Antibody substitutions at the Kremen protein 1 WSC domain

The surface covered by this antibody Fv lies on the WSC domain of human Kremen protein 1. It spans several strands, their neighboring loops and part of a helix, mixing aromatic side chains with polar and charged ones. All structures and binding effects described here came from computation rather than experiment.

The target sequence: MPGNLGCYKDHGNPPPLTGTSKTSNKLTIQTCISFCRSQRFKFAGMESGYACFCGNNPDYWKYGEAASTECNSVCFGDHTQPCGGDGRIILFDTL

The starting design: VH: QITLKESGPTLVKPTQTLTLTCTFSGFSLDTYGYAVSWIRQPPGKALEWLALIFFTRVLPNNPSLKSRLTVTKDTSKNQVVLTMTNMDPVDTATYYCARSGGGQVIDYWGQGTLVTVSS VL: DIQMTQSPSSLSTSVGDRVTITCRASQGIDDELAWYQQKPGKAPKLLIYEASTLQSGVASRFSGSGSGTDFTFTISSLQPEDVATYFCQQYFTVPWTFGQGTKLEIK

Here is the predicted structure of the unmutated complex.
């Protein structure tokens, strides 16, 4: 998918994408990207199907890659889309 | 049935550190998209959200209090712990822990615990 | 942060009357708004979420509407047990923020 930067580990210390965030039972890749763009962030990340994180830090690879299959929890707003996993953030650029 | 209960000291002196424990039952933080928030309410004032925790991640704490707040969990005990440093009389409030269901709606609240900060 | 401004701050009216409370967000929050009822000495109770969706077990006289920045909460016919303080809350983005509350009393 365009703008997909891959699946990364999120151990919470330090977490990736430390800007703003939201959760939504209508979360999709598009809604998270749109939210982060509207808040003027360069990157969007999704976890667990419902959590959206925004940030500008380009060093996302420092958190450790995970297999793409670890980010396949479906988005609560569209069950055909991957929205990360438990402790796994799927990253997109917002452009 | 889903329950949450706050426990900890009810009287704290200025500059001391407050530690509150939320013990819950009927759900798990590591499944089903659930999360726990800490919220406080000073007497006669509006509710103030403090922090949210789910899975292995705490969402950013309320920015006005960020340096003073730490939230941790013990999923094996169904507990979430709030630590708040350098307490001041203005921090006097009823402190609640509460569950967020899918989509962030707070659907169950603990009974609350009044914490008074005075010398 | 998104500020939530409620109006009125207090309201005194009669049993059977229609009650309207408004909530305004300082920026757009789509429909990610909840309404809570809080009785003295008790924790808040969720009444409405997604601006207009009634929580399970909540009486049908309660309703909500709005999207974006302007939201309305209505009690179609006030009952004695509805005496409480009512709060709106946005959950569009952290920090989550609450309105100041509307204290509802019966004349």
């Amino acid at each position: 998918m365009p703008g997909n930067l891959g699946c990364y580990k999120d151990h919470g210390n330090p977490p990736p994408l430390t800007g703003t965030s939201k959760t939504s039972n209508k979360l999709t890749i598009q809604t998270c990207i749109s939210f982060c763009r509207s808040q003027r962030f360069k990157f969007a990340g999704m976890e667990s199907g419902y959590a959206c994180f925004c940030g500008n830090n380009p060093d996302y690879w420092k958190y450790g890659e995970a297999a793409s299959t670890e980010c396949n929890s479906v988005c609560f707003g569209d069950h055909t889309q991957p929205c990360g996993g438990d402790g796994r953030i799927i990253l997109f650029d917002t452009l | 049935q889903i329950t949450l209960k706050e426990s900890g000291p009810t009287l704290v002196k200025p500059t001391q550190t407050l530690t509150l424990t939320c013990t819950f039952s009927g759900f798990s933080l590591d499944t089903y998209g659930y999360a726990v928030s800490w919220i406080r309410q000073p007497p006669g004032k509006a509710l103030e959200w403090l922090a949210l925790i789910f899975f292995t991640r705490v969402l950013p704490n309320n920015p006005s209090l960020k340096s003073r707040l730490t939230v941790t969990k013990d999923t094996s005990k169904n507990q979430v712990v709030l630590t708040m440093t350098n307490m001041d009389p203005v921090d006097t409030a009823t402190y609640y822990c509460a569950r967020s269901g899918g989509g962030q709606v707070i659907d169950y609240w603990g009974q609350g615990t009044l914490v008074t900060v005075s010398s | 942060d998104i500020q939530m401004t409620q109006s009125p701050s207090s309201l005194s009216t009669s049993v059977g009357d229609r009650v309207t409370i408004t909530c305004r967000a300082s920026q757009g929050i789509d429909d990610e708004l909840a309404w809570y009822q809080q009785k003295p000495g008790k924790a808040p109770k969720l009444l409405i979420y997604e601006a207009s969706t009634l929580q399970s077990g909540v009486a049908s006289r309660f309703s909500g509407s709005g999207s974006g920045t302007d939201f309305t909460f209505t009690i179609s016919s006030l009952q004695p047990e509805d005496v409480a303080t009512y709060f709106c809350q946005q959950y569009f983005t952290v920090p989550w923020t609450f309105g100041q509350g509307t204290k509802l009393e019966i004349k």

Binder residues are labeled VH or VL and numbered sequentially along each chain, not by an antibody scheme. Each round began from the baseline, the best design up to that point.

Round 1 changed VH glycine 103 to histidine and VH glutamine 104 to serine. For this variant, the interface was predicted to bind about as before. Neither it nor the starting design could be placed reliably on the target, so contacts could not explain these CDR-H3 substitutions. The start remained the baseline.

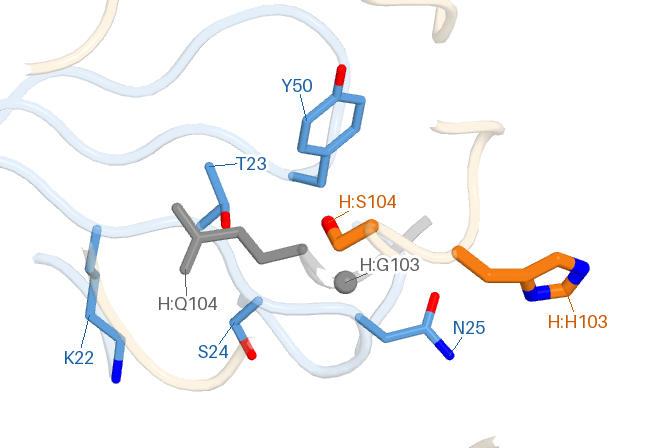
VH glycine 103 to histidine and glutamine 104 to serine, with old side chains gray, new ones orange, and target residues including Thr23, Asn25 and Tyr50 blue. Each close-up shows one of several predicted models, with close polar atoms joined by dashes; the text counts only contacts that most of the models share.

Round 2 changed VH glycine 102 to serine and VH glycine 103 to proline. This sequence was predicted to bind more tightly and became the baseline. The binder now had a credible position, with VH Ser102 against target Phe76 and VH Pro103 grazing target Asn25. Replacing two flexible glycines may have steadied CDR-H3, though neither substitution could be credited alone.

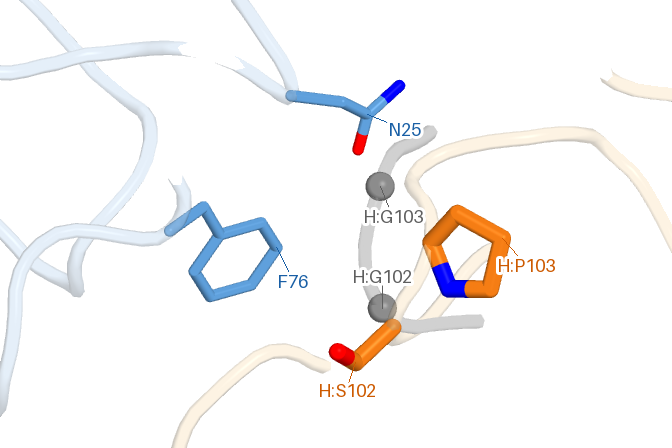
VH glycine 102 to serine and glycine 103 to proline near target Asn25 and Phe76, with the old binder overlaid on the new pose.

Round 3 changed VH leucine 59 to isoleucine and VH glutamine 104 to asparagine. The variant probably lost predicted affinity. The binder shifted, with VH Ile59 still against target Phe53. VH Gln104 had made a backbone hydrogen bond to target Asn25 and touched Tyr50, whereas the shorter asparagine rested on target Thr23.

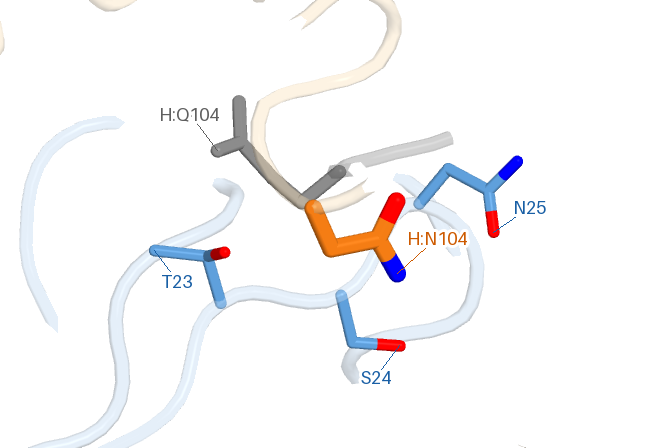
VH glutamine 104 to asparagine near target Thr23, Ser24 and Asn25, with the old binder overlaid on the new pose.

Round 4 changed VH arginine 57 to leucine and VL valine 94 to threonine. The modelled interface bound about equally well, and neither was kept. In a shifted pose, leucine gave up arginine's salt bridge to target Asp10 but lay against Asp10, Glu47 and Phe53. Threonine hydrogen-bonded to target Thr20 and Ser21, on a strand valine had only brushed. A loss and a gain may have cancelled.

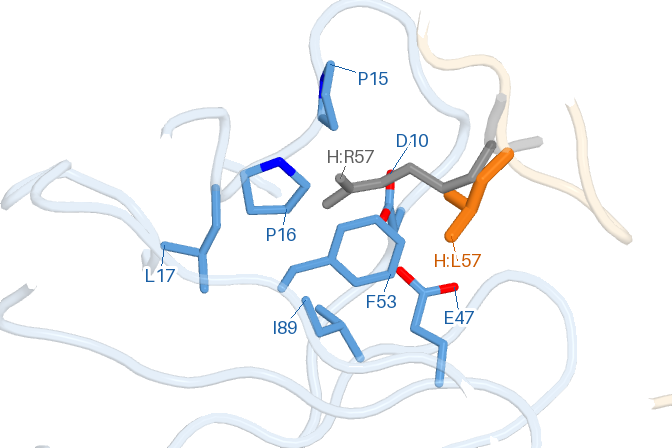
VH arginine 57 to leucine near target Asp10, Glu47 and Phe53.

Round 5 changed VL valine 94 to histidine. The sequence was predicted to bind far more tightly and became the baseline. In place of valine's glancing contact, this CDR-L3 histidine packed against target Ser21 and Lys22 and hydrogen-bonded to Ser21, while its backbone bonded to Thr20 and Ser21. Neighboring VL Thr93 also gained a bond to target Thr20. A polar ring seemed well suited to the strand's hydroxyls and exposed backbone.

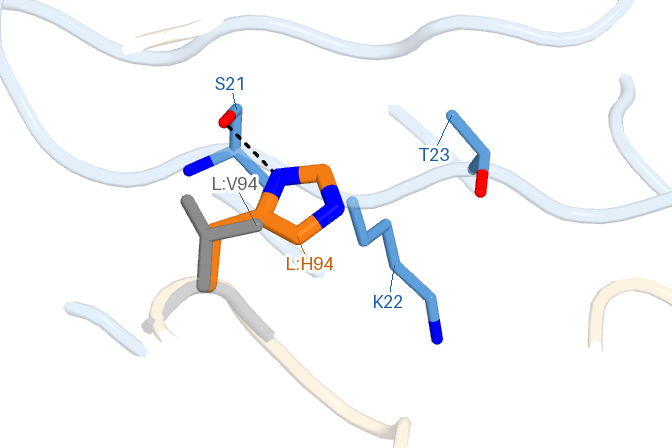
VL valine 94 to histidine near target Ser21, Lys22 and Thr23, with the old binder overlaid on the new pose.

Round 6 changed VH phenylalanine 54 to valine and VH glycine 101 to serine. The variant probably lost computed affinity. In CDR-H2, phenylalanine had covered target Tyr50 and Ala51, but valine reached only Tyr50. VH Ser101 found no lasting partner where glycine had skimmed target Asn25.

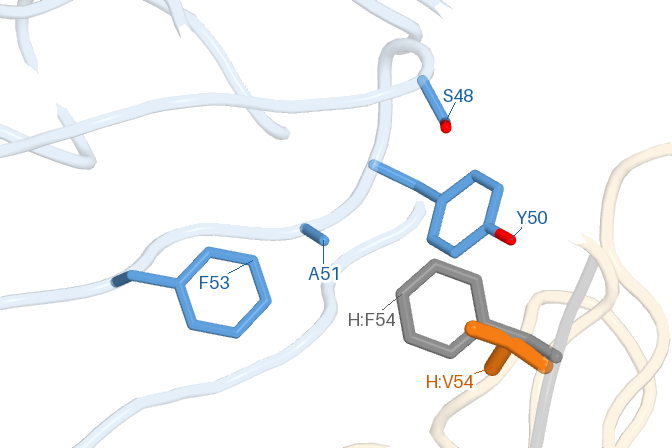
VH phenylalanine 54 to valine near target Tyr50, Ala51 and Phe53.

Round 7 changed VH threonine 56 to aspartate and VH glutamine 104 to methionine. The interface was predicted to bind worse. Threonine had rested on target Asp86, and aspartate put a like charge beside it. Methionine preserved glutamine's packing but lost its hydrogen bonds to target Thr23 and Asn25. Either change could have been costly.

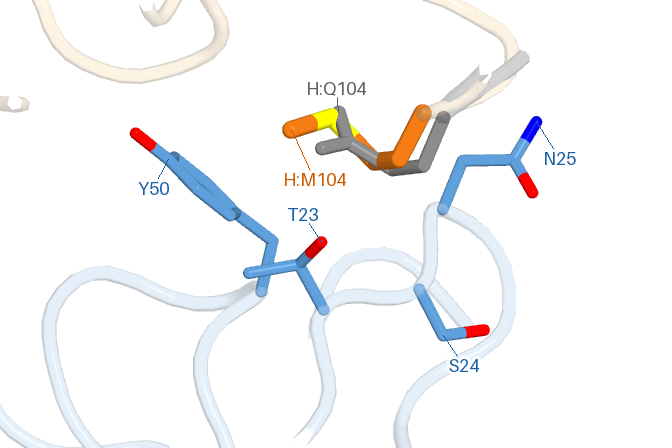
VH glutamine 104 to methionine near target Thr23, Ser24, Asn25 and Tyr50.

Round 8 changed VH leucine 59 to isoleucine alone. In the model, this sequence probably bound more loosely. Leucine had packed against target Phe53, while isoleucine only grazed it and Ser21. Branching closer to the backbone may have fitted the ring less well.

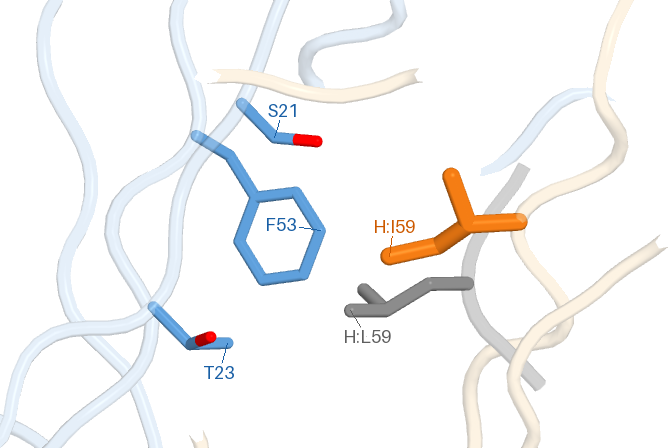
VH leucine 59 to isoleucine near target Ser21, Thr23 and Phe53.

Round 9 changed VH phenylalanine 55 to glycine. The variant roughly kept its predicted affinity and was not adopted. The ring's contact with target Asp86 vanished, but VH Thr56 and VH Arg57 gained hydrogen bonds to the target backbone, which may have compensated.

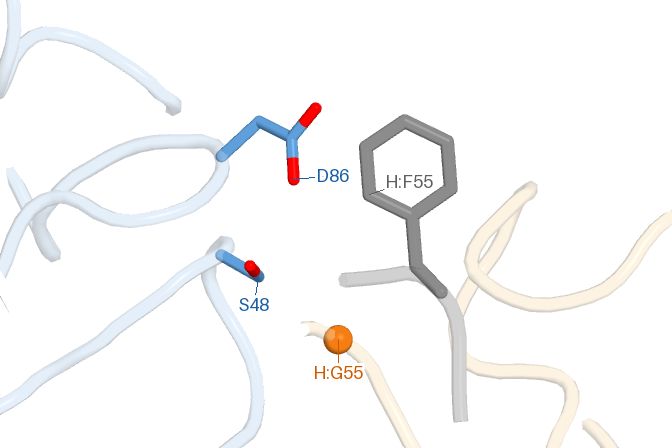
VH phenylalanine 55 to glycine near target Ser48 and Asp86.

Round 10 changed VH phenylalanine 54 to valine by itself. The modelled interface bound worse. Valine again held target Tyr50 and lost Ala51, and neighboring VH Phe55 came away from target Asp86. This suggested that the patch needed the reach of the broad aromatic ring.

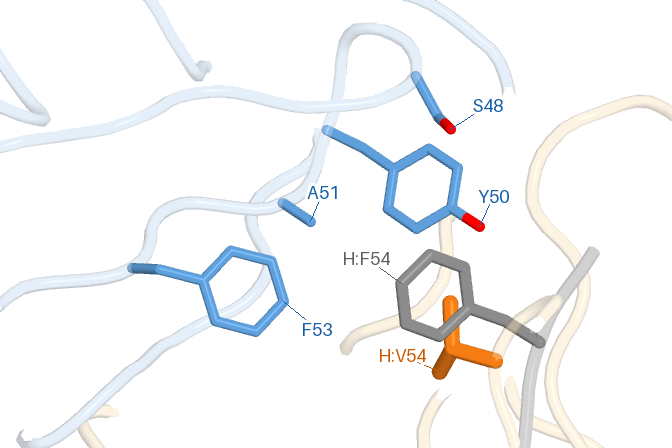
VH phenylalanine 54 to valine beside target Ser48, Tyr50, Ala51 and Phe53.

Round 11 changed VH glycine 33 to tyrosine and VH glycine 101 to leucine. The sequence was predicted to bind far more loosely. Both glycines had touched the target only lightly. Tyrosine now leaned on target Phe76, while leucine made no stable contact. These contacts hardly explained so large a drop, but bulky replacements may have distorted CDR-H1 or CDR-H3.

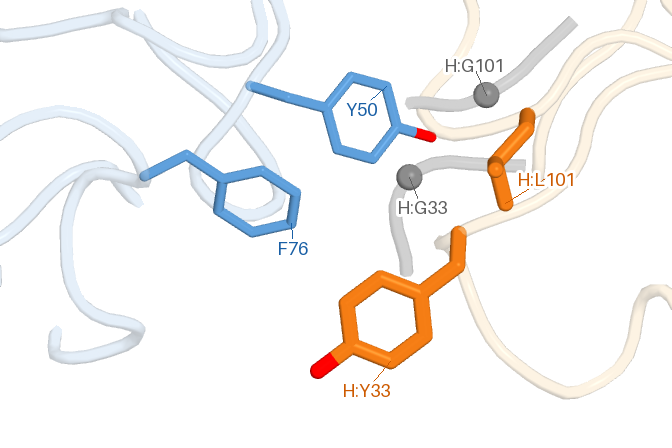
VH glycine 33 to tyrosine and glycine 101 to leucine, with target Tyr50 and Phe76.

Round 12 changed VH aspartate 30 to threonine. The variant's expected affinity stayed about level, and the baseline stood. Neither residue at this CDR-H1 position engaged the target steadily, which may explain the tolerance.

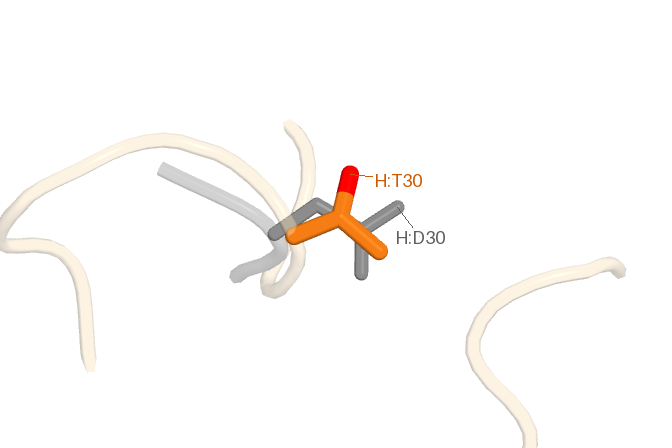
VH aspartate 30 to threonine, with no target residue close enough to draw.

Round 13 changed VH arginine 57 to serine. The interface was computed to bind worse. Arginine had formed salt bridges with target Asp10 and Glu47 and lain against Phe53, whereas serine touched only target Gly12. Leucine had retained packing here in round 4's neutral pair, so lost bulk may have mattered as well as lost charge.

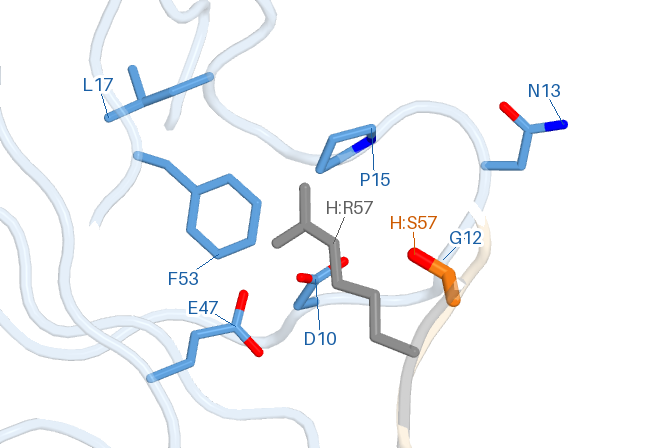
VH arginine 57 to serine near target Asp10, Gly12, Glu47 and Phe53.

Round 14 changed VH tyrosine 34 to arginine and VH threonine 56 to leucine. By prediction, the sequence probably bound more loosely. Arginine's backbone hydrogen-bonded to target Tyr50, which tyrosine had merely brushed, and leucine sat against target Asp86 as threonine had. VH Gln104 lost its bond to target Asn25, but the contacts offered no clear cause.

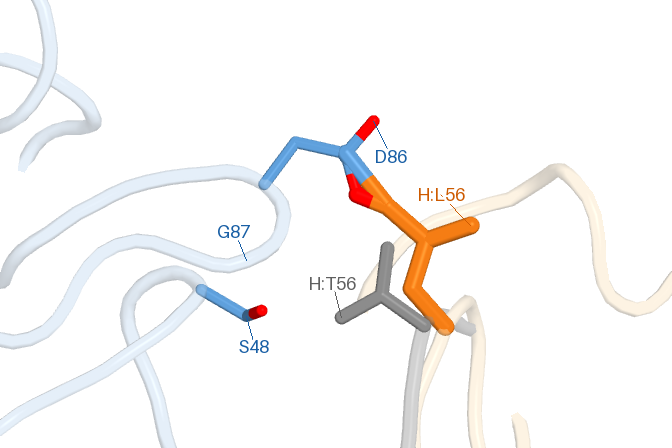
VH threonine 56 to leucine near target Ser48, Asp86 and Gly87.

Round 15 changed VL histidine 94 to leucine. The variant lost a great deal of predicted affinity. Histidine's hydrogen bonds to target Thr20 and Ser21, including those from its backbone, gave way to faint contact. Like valine, leucine has no polar side-chain atoms, and it appeared poorly matched to this strand.

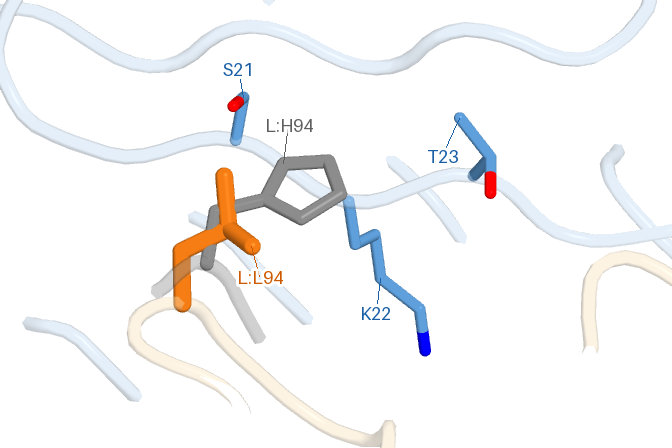
VL histidine 94 to leucine near target Ser21, Lys22 and Thr23.

Round 16 changed VH tyrosine 32 to isoleucine. The modelled interface bound worse. Tyrosine had packed against target Ser48 and Phe76 and hydrogen-bonded to the backbone of Asp86. Isoleucine touched target Tyr50 and Phe76 but could not supply that bond, a possible reason for the decline.

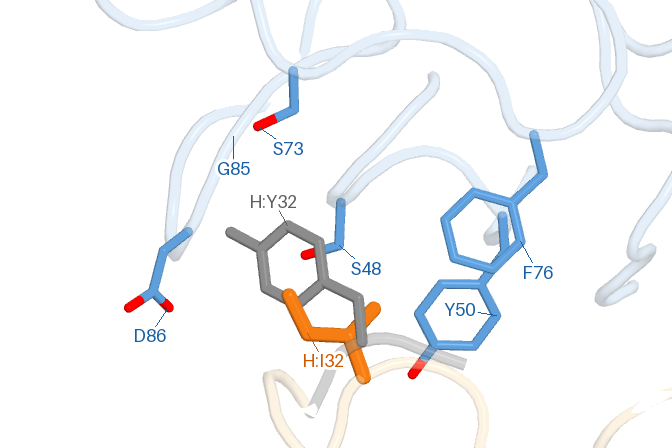
VH tyrosine 32 to isoleucine near target Ser48, Tyr50, Phe76 and Asp86.

Round 17 changed VH glycine 101 to asparagine and VL threonine 93 to glutamine. The sequence was predicted to bind about as tightly, and neither was kept. Asparagine lost glycine's faint touch on target Asn25. Glutamine stayed against target Phe35 without threonine's hydrogen bonds to Thr20 and Ser21, suggesting that those bonds were dispensable or offset elsewhere.

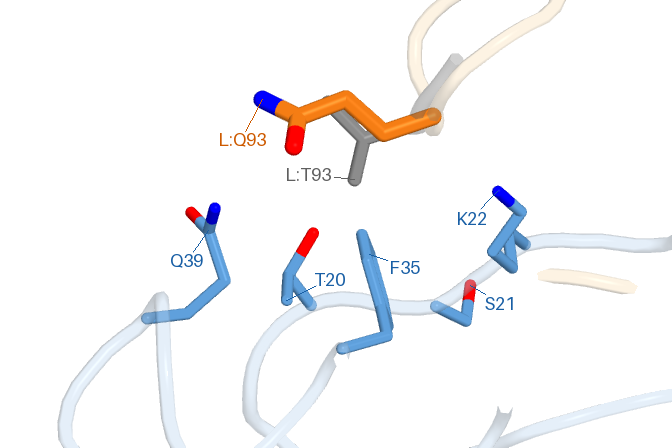
VL threonine 93 to glutamine near target Thr20, Ser21 and Phe35.

Round 18 changed VH serine 102 to glutamine. The variant gained a little predicted affinity and became the baseline. Both side chains hydrogen-bonded to target Asn25, and VH Tyr32 lost its packing against target Ser48 and Phe76, so the contacts left the small gain unexplained.

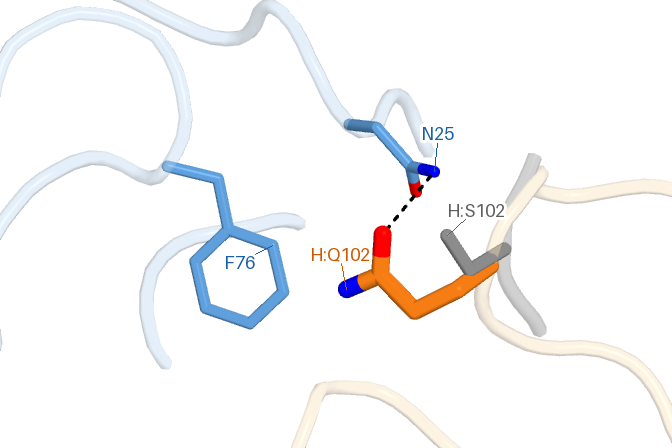
VH serine 102 to glutamine near target Asn25 and Phe76.

That design was the best overall and was predicted to bind far better than the start. It carried three substitutions: VH glycine 102 to glutamine, VH glycine 103 to proline and VL valine 94 to histidine.

Its sequence: VH: QITLKESGPTLVKPTQTLTLTCTFSGFSLDTYGYAVSWIRQPPGKALEWLALIFFTRVLPNNPSLKSRLTVTKDTSKNQVVLTMTNMDPVDTATYYCARSGQPQVIDYWGQGTLVTVSS VL: DIQMTQSPSSLSTSVGDRVTITCRASQGIDDELAWYQQKPGKAPKLLIYEASTLQSGVASRFSGSGSGTDFTFTISSLQPEDVATYFCQQYFTHPWTFGQGTKLEIK

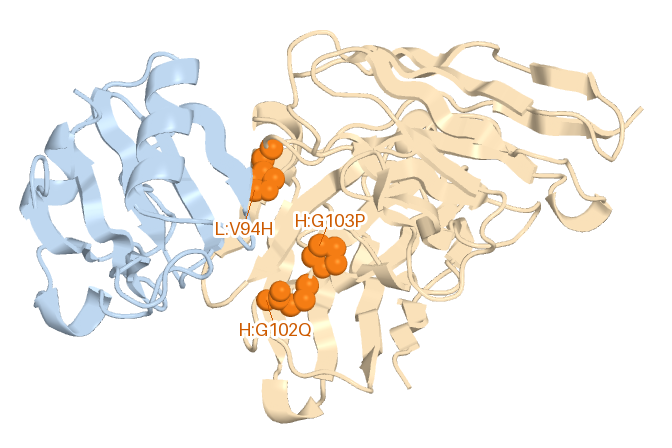
The whole final complex, with the target pale blue, the binder pale orange and side chains that differ from the start as orange spheres.

Along the target's stretch from Thr20 to Asn25, the predictions favored hydrogen-bonding partners. The clearest case was histidine at VL 94, facing target Ser21. In CDR-H3, they favored a polar residue at VH 102 together with proline at VH 103. VH Gln104 bonded to target Thr23 and Asn25, though its contribution was never isolated. Nearby, VL Glu32 formed a salt bridge with target Lys22, and VL Phe92 and VL Thr93 covered target Phe35.

Over target Tyr50, Ala51 and Phe53, the predictions favored an aromatic ring at VH 54 and probably leucine at VH 59. They also preferred a long side chain at VH 57, where arginine reached target Asp10 and Glu47, and tyrosine over isoleucine at VH 32. VH 30 and VH 55 tolerated the substitutions tried. The choices to avoid were aliphatic residues at VL 94 and small ones at VH 54 or VH 57. On the weaker evidence of paired substitutions, the predictions also argued against an acid at VH 56, beside target Asp86, and against adding bulk at VH 33 and VH 101 together.